Nanobody designs against a DUF4440 domain-containing protein

The target is a DUF4440 domain-containing protein from the Rhizobium/Agrobacterium group.

Target sequence: MSQSHTDKIQIEQLIEKYIAALNQSKAEGVVSLFTSDAVLIGADAPTVEGAEQLRAFFDHGFSLIKLEPKIDIDEIIFTGDFAFARSHSQVRVTVLQADQSHTEENRELFIFRKDGGEWKIARYMFNKVPPAH

Starting nanobody sequence: QVQLVESGGGLVQPGGSLRLSCAASGFTFSDYYMTWVRQAPGKGPEWIATILDSGRTYYADSTKGRFTISRDNAKNTLYLQMTSLKPEDTALYYCARTPRLLFLLVEFAYRGPGTQVTVSS

The two are predicted to dock like this:
Amino acid sequence: MSQSHTDKIQIEQLIEKYIAALNQSKAEGVVSLFTSDAVLIGADAPTVEGAEQLRAFFDHGFSLIKLEPKIDIDEIIFTGDFAFARSHSQVRVTVLQADQSHTEENRELFIFRKDGGEWKIARYMFNKVPPAH
Amino acid sequence: QVQLVESGGGLVQPGGSLRLSCAASGFTFSDYYMTWVRQAPGKGPEWIATILDSGRTYYADSTKGRFTISRDNAKNTLYLQMTSLKPEDTALYYCARTPRLLFLLVEFAYRGPGTQVTVSS
Repeated sequence: MSQSHTDKIQIEQLIEKYIAALNQSKAEGVVSLFTSDAVLIGADAPTVEGAEQLRAFFDHGFSLIKLEPKIDIDEIIFTGDFAFARSHSQVRVTVLQADQSHTEENRELFIFRKDGGEWKIARYMFNKVPPAH
Repeated sequence: QVQLVESGGGLVQPGGSLRLSCAASGFTFSDYYMTWVRQAPGKGPEWIATILDSGRTYYADSTKGRFTISRDNAKNTLYLQMTSLKPEDTALYYCARTPRLLFLLVEFAYRGPGTQVTVSS
């Protein structure tokens, strides 16, 4: 198996771990998949920087909503110790206070960094899939 | 630039009603979730209600059944109809353009300056 093939499998597994951590609503499980200097850029929200802010962000979010994403990877490109992926997702969002849910469609950009043989999420951005015409 | 301006606040007796408005400009209003938040003196912000671009609504337990969120996309205006008002509803009420996935977040990049509601006999 080539190194780029092994790296691709590792990135896919990392995204599956991210999906699983979100489904479990465990902020530390999510944050552990990010680099210590990671940056999250959500649609129309303040930028979240570093492990401490990421933990607070996901702790707060999980107290309010449950997220159940289905993420489909559209491409992965490698360059040295970095990789980036584009994806699209359908996310079932359950509002815990209301015990009601809806679905959101998003598209994502991941930037991964390989530190000490381990791939982690270094930058993460998402926004709304535009409405179909 | 995004602009949100609330109006319709005022002094009202317990049991009374008010209708708040939020005029929006600088963005495609119909594409966004919108939220009402209130902040009472000496307290942190409290989420009240959110309306999705689809028209689906969510309400906080404290105001469920008494407050109704609605939107008029043709007028770029968000509303909060408040009924059966209590002294504990006294607060600064503001609207916010609401991020997807995290719409219960009460710290928003785009919010208005708010309109004061005071419920007192």

All structures and binding outcomes here are computed predictions, not measurements.

Design 1. The L52S+Y59N+L101D variant of the binder (numbered sequentially along the chain) loses a great deal of predicted affinity. In the starting complex, L52 in CDR2 rests on target H102, Y59 grazes target Q97, and L101 in CDR3 lies against target V91, E104 and F126. The variant cannot be placed reliably. Putting a carboxylate beside valine and phenylalanine is a plausible cost, though its effect is not isolated. The start remains the parent sequence.

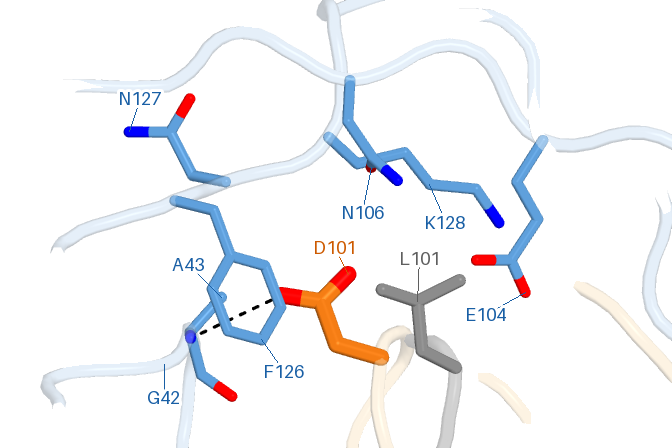
L101D, with the old side chain in gray, the new one in orange, and target residues including E104, N106 and F126 in blue. Each close-up shows one of several predicted models, with close polar atoms joined by dashes; only those that persist from model to model count as bonds in the text.

Design 2. The computed verdict on Y33K+R97Y+P99Y is sharply reduced binding. Binder Y33 in CDR1 normally hydrogen-bonds to target E104, while in CDR3, R97 forms a salt bridge with target D44 and P99 fits against target D44 and A45. No dependable pose emerges. Tyrosine cannot replace the arginine's charge, and losing proline may also loosen the loop.

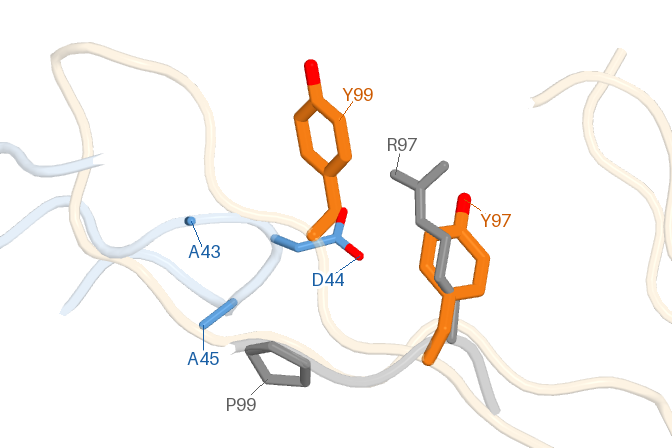
P99Y and R97Y overlaid on the parent pose, beside target A43, D44 and A45.

Design 3. Think of E107P as an upgrade to predicted binding. The CDR3 glutamate only brushes target P46, whereas the proline settles against it, plausibly because a nonpolar ring suits that neighbor better than a charge does. Elsewhere, binder Y33 gains a hydrogen bond to target H102, R100 gains one to the target E105 backbone, and P99 reaches target A43. Binder L101 gives up its contact with target V91 and its backbone bond to target E104. E107P joins the parent sequence.

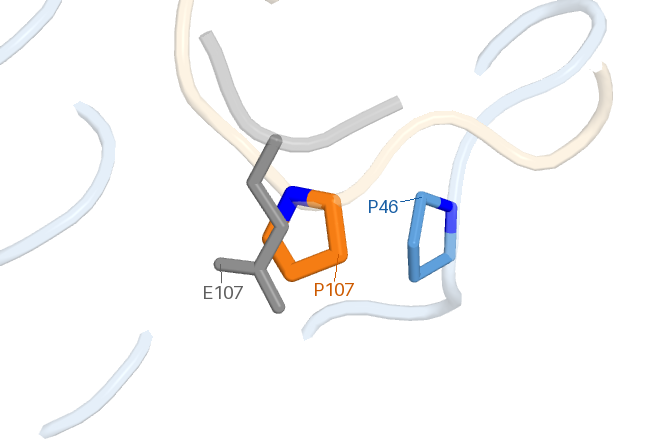
E107P next to target P46.

Design 4. With L105F, the binder is expected to bind less tightly. The CDR3 leucine leans on H60 in a target helix, and phenylalanine keeps that contact while adding target L64. The contacts do not explain the loss, and the edit is dropped.

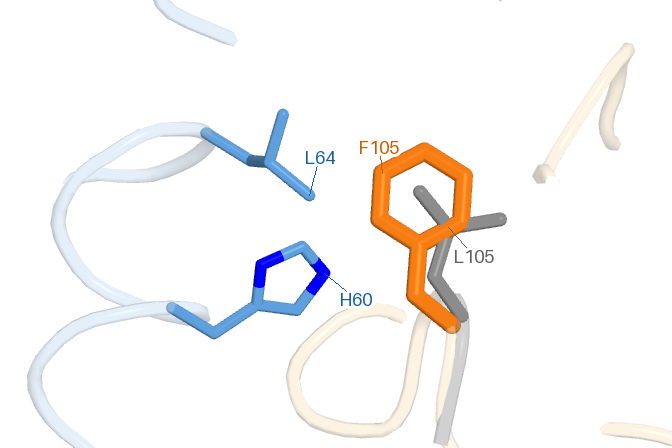
L105F beside target H60 and L64.

Design 5. It would seem that V106F leaves modelled affinity for the target lower. Valine at this CDR3 position sits against target F57, but phenylalanine finds no lasting partner. Binder P99 also loses target A43, and R100 loses its hydrogen bonds to target E105 and N106, although L101 recovers its backbone bond to target E104. The ring may be too large for the space and shift the loop. Valine stays.

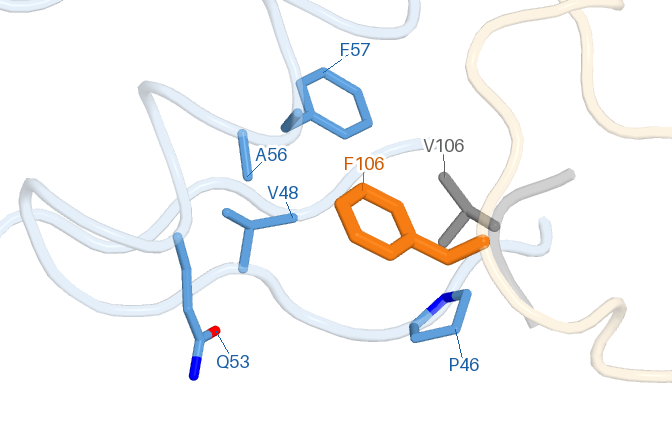
V106F with target P46, V48, Q53, A56 and F57.

Design 6. The Y32D+Y58S variant suffers a large drop in predicted affinity. Binder Y32 in CDR1 only skims target D44 and K128, whereas Y58 in CDR2 covers target V95, Q100 and H102 and hydrogen-bonds to that histidine. The variant's placement is uncertain. Serine probably leaves this patch uncovered, and the new aspartate could be repelled by target D44. Neither edit is kept.

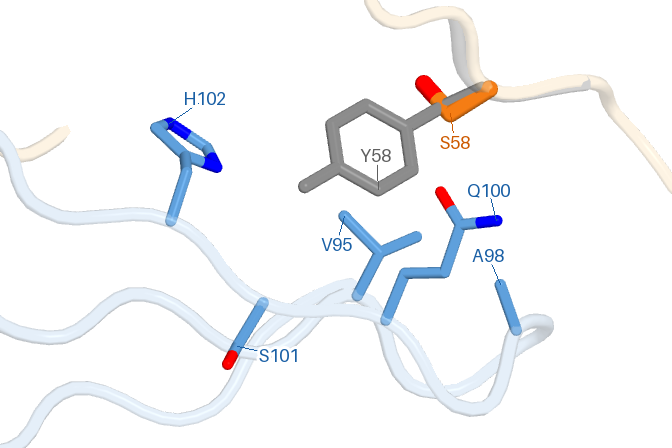
Y58S overlaid on the parent pose, near target V95, Q100 and H102.

Design 7. The verdict on Y58F+R100N+L105F is improved binding in the prediction. Binder F58 gives up the tyrosine's contact and hydrogen bond with target H102 and lies on target V95, A98 and Q100. In CDR3, N100 only grazes target E104, forfeiting the arginine's salt bridge and hydrogen bonds. Binder F105 now spreads over target F57, H60, G61, L64 and I65, with a backbone hydrogen bond to H60, and framework W47 meets target V95 and Q97.

Broader nonpolar contact may outweigh the lost polar bonds. Because L105F alone is unfavorable, the gain appears to need at least one of its companions. All three edits enter the parent sequence.

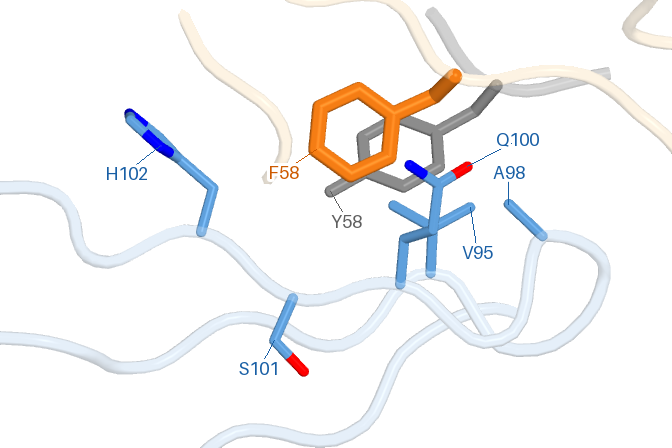
Y58F with target V95, A98, Q100, S101 and H102.

Design 8. With L52N+F58S+R97K, the binder is expected to bind far less tightly. The CDR2 edits replace the hydrophobic side chains that meet target H102, V95, A98 and Q100 with polar ones. Lysine at binder position 97 keeps the charge but may not reproduce arginine's geometry against target D44. Without a trustworthy pose, these remain possible causes only.

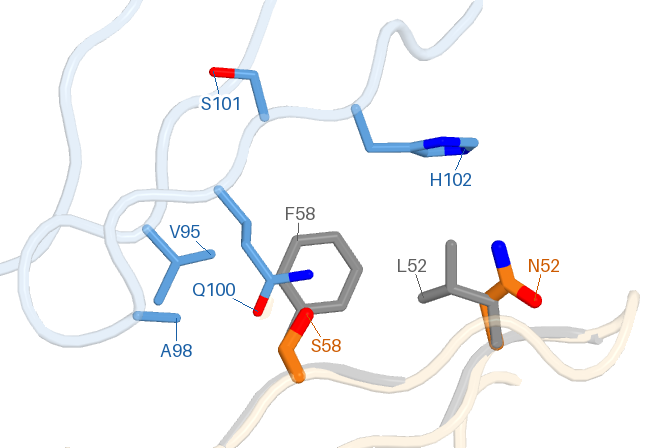
F58S and L52N overlaid on the parent pose, near target V95, A98, Q100 and H102.

Design 9. It would seem that L101Y lowers predicted affinity. In the parent sequence, this leucine touches target V93, H102 and E104, and its backbone hydrogen-bonds to E104. Tyrosine adds target L67 and N106 but loses H102 and the backbone bond. Its neighbors L102 and F103 lose target L67 and F126, respectively. The larger ring may crowd the loop, at a cost that new contacts from binder Y33 and D53 to target K128 do not repay.

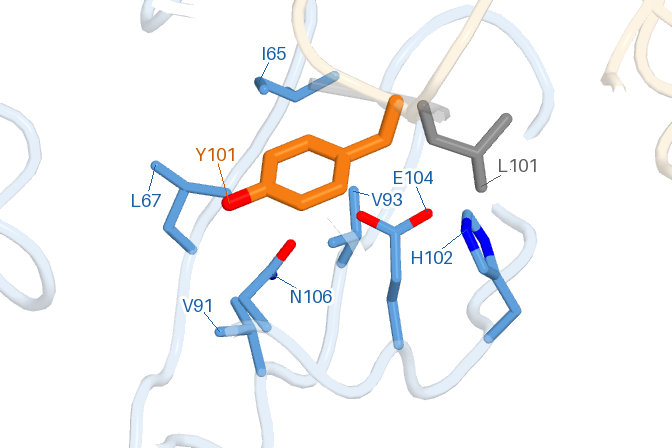
L101Y among target L67, V93, H102, E104 and N106.

Design 10. The T57I+N100K+F105P variant is predicted to lose much of its affinity. Binder T57 in CDR2 and N100 make only glancing contact with target Q100 and E104, respectively, while F105 lies along the target helix. The variant has no reliable binding pose, so the contacts cannot show which edit is responsible.

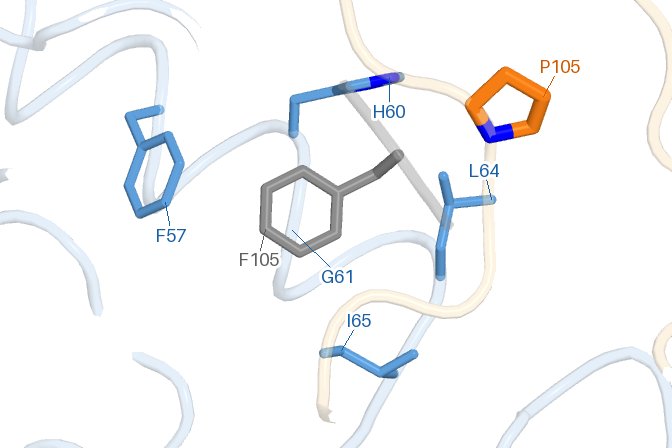
F105P overlaid on the parent pose, beside target F57, H60, G61, L64 and I65.

Design 11. The computed verdict on F105P alone is essentially unchanged binding. Proline loses target F57 but retains H60, G61, L64 and I65, along with the backbone hydrogen bond to H60. Framework D61 gains a backbone bond to target Q97. An aromatic ring therefore seems dispensable here, and the loss in design 10 probably involves T57I, N100K or the combination. The parent sequence keeps F105.

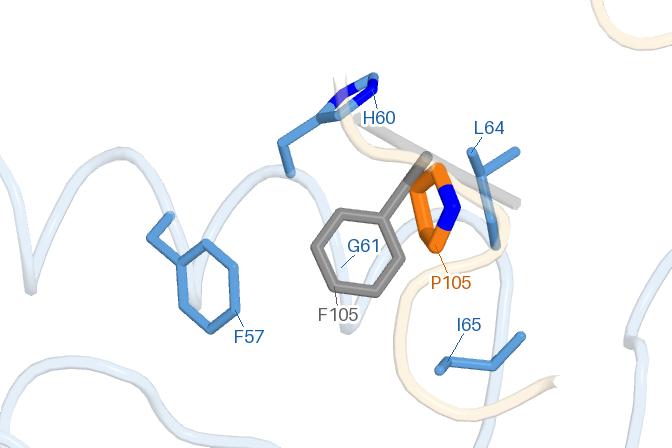
F105P with target F57, H60, G61, L64 and I65.

Design 12. Think of R56N+F58Y as a downgrade to modelled binding. Binder R56 in CDR2 hydrogen-bonds to the target S101 backbone, whereas the shorter asparagine holds no stable contact. The restored tyrosine keeps target V95 and Q100 but loses A98, and does not recover its earlier bond to target H102. Binder W47 also loses target Q97. Either edit could contribute, and neither is retained.

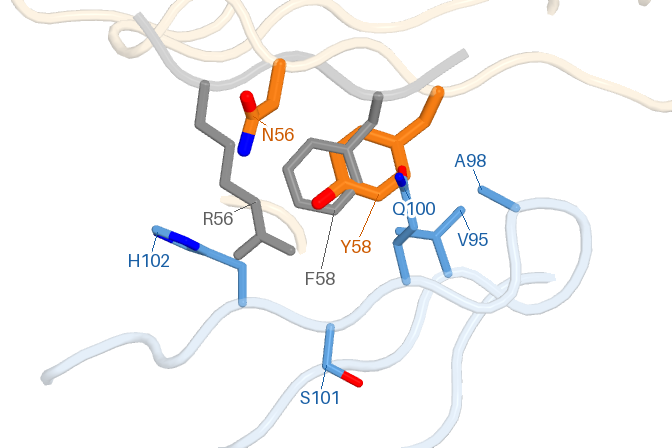
F58Y and R56N near target V95, A98, Q100 and S101.

Design 13. With F58V+P99H+F105D, the binder is expected to bind much more weakly. Valine at 58 reaches only target V95. Aspartate at 105 hydrogen-bonds to target H60 but abandons the rest of the helix, while histidine at 99 keeps target A43 and D44 and adds K128. Binder L104 and V106 lose target V95 and F57, respectively. Reduced nonpolar coverage of both strand and helix is a likely explanation.

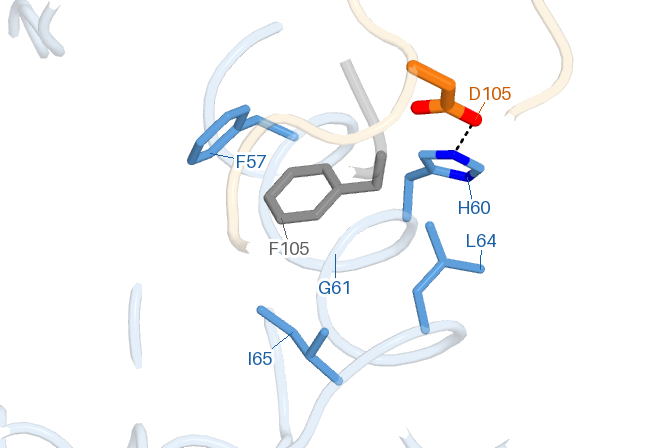
F105D beside target F57, H60, G61, L64 and I65.

Design 14. It would seem that Y59K+F105R leaves predicted affinity higher. Lysine at 59, like the tyrosine before it, only skirts target Q97, A98 and Q100. Arginine at 105 lets go of target H60 and L64 but lies against F57, G61 and I65, presumably using its long aliphatic stem, since no salt bridge appears.

Binder D31 gains a backbone bond to target K128 and contact with P131, and binder R56 bonds to target H102. Binder F58 and F103 lose target A98 and A45, respectively. Neither edit can be credited alone, and both join the parent sequence.

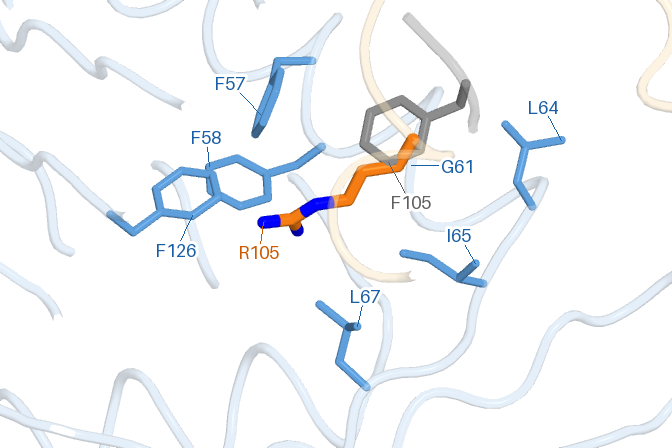
F105R among target residues including F57, G61, L64 and I65.

Design 15. The L102F+V106F variant loses computed affinity. In CDR3, F102 meets the same target residues as the leucine, L67 and F126. F106 trades valine's fit against target A45 and F57 for a faint touch on H60. Binder D31 and R56 lose their newly gained hydrogen bonds, and N100 loses contact with target E104. The result echoes design 5, making V106F the likelier cause, though L102F is untested alone.

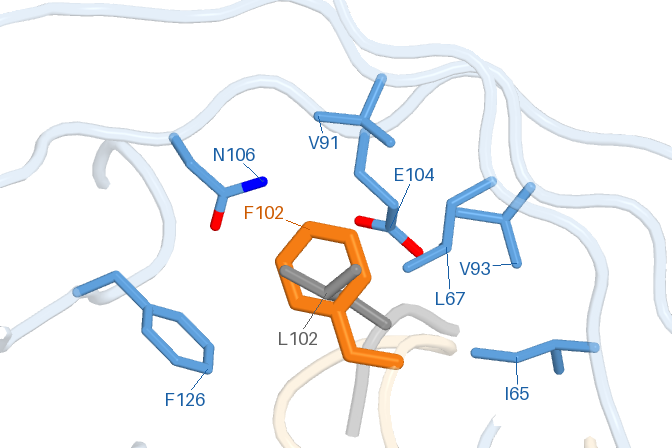
L102F among target residues including I65, L67, V93 and F126.

The best overall is design 14, which carries Y58F+Y59K+R100N+L105R+E107P relative to the start. It is predicted to bind far better than the starting nanobody, with a confidently modelled interface.

Final sequence: QVQLVESGGGLVQPGGSLRLSCAASGFTFSDYYMTWVRQAPGKGPEWIATILDSGRTFKADSTKGRFTISRDNAKNTLYLQMTSLKPEDTALYYCARTPNLLFLRVPFAYRGPGTQVTVSS

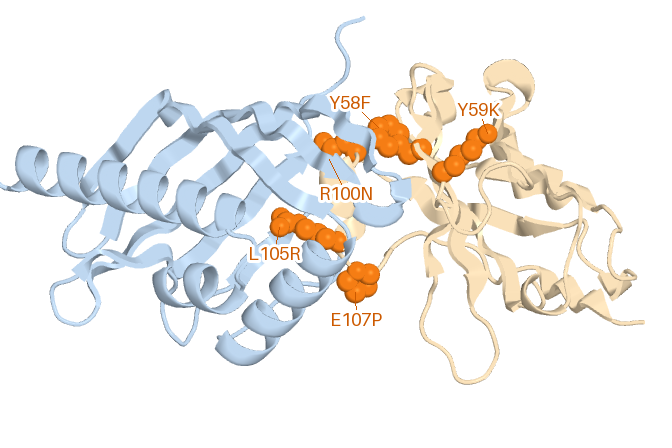
The final complex, with the target in pale blue, the binder in pale orange and the side chains that differ from the start as orange spheres.

The predictions favor a largely hydrophobic CDR3 whose side chains fit without excess bulk. Binder L101 lies on target V93, V95, H102 and E104, L102 and F103 meet target F126, and L104 touches target V95. Valine suits position 106 against target A45 and F57, and proline suits 107 against target P46. Position 105 is more permissive: phenylalanine, proline and arginine can each lie along the target helix, with results that depend on the accompanying edits.

Around that loop, the favored designs keep an aromatic residue at binder position 58 which, with W47 and L52, covers the target stretch from V95 to H102. They also retain the polar links from binder Y33 to target E104, R56 to the target S101 backbone, and R97 to target D44, although these positions are only ever edited in combinations.

The predictions argue against larger aromatic rings at binder positions 101 and 106. Less directly, they disfavor small residues at 58, polar ones at 52, and aspartate at 101 or 105, where the target offers substantial nonpolar surface.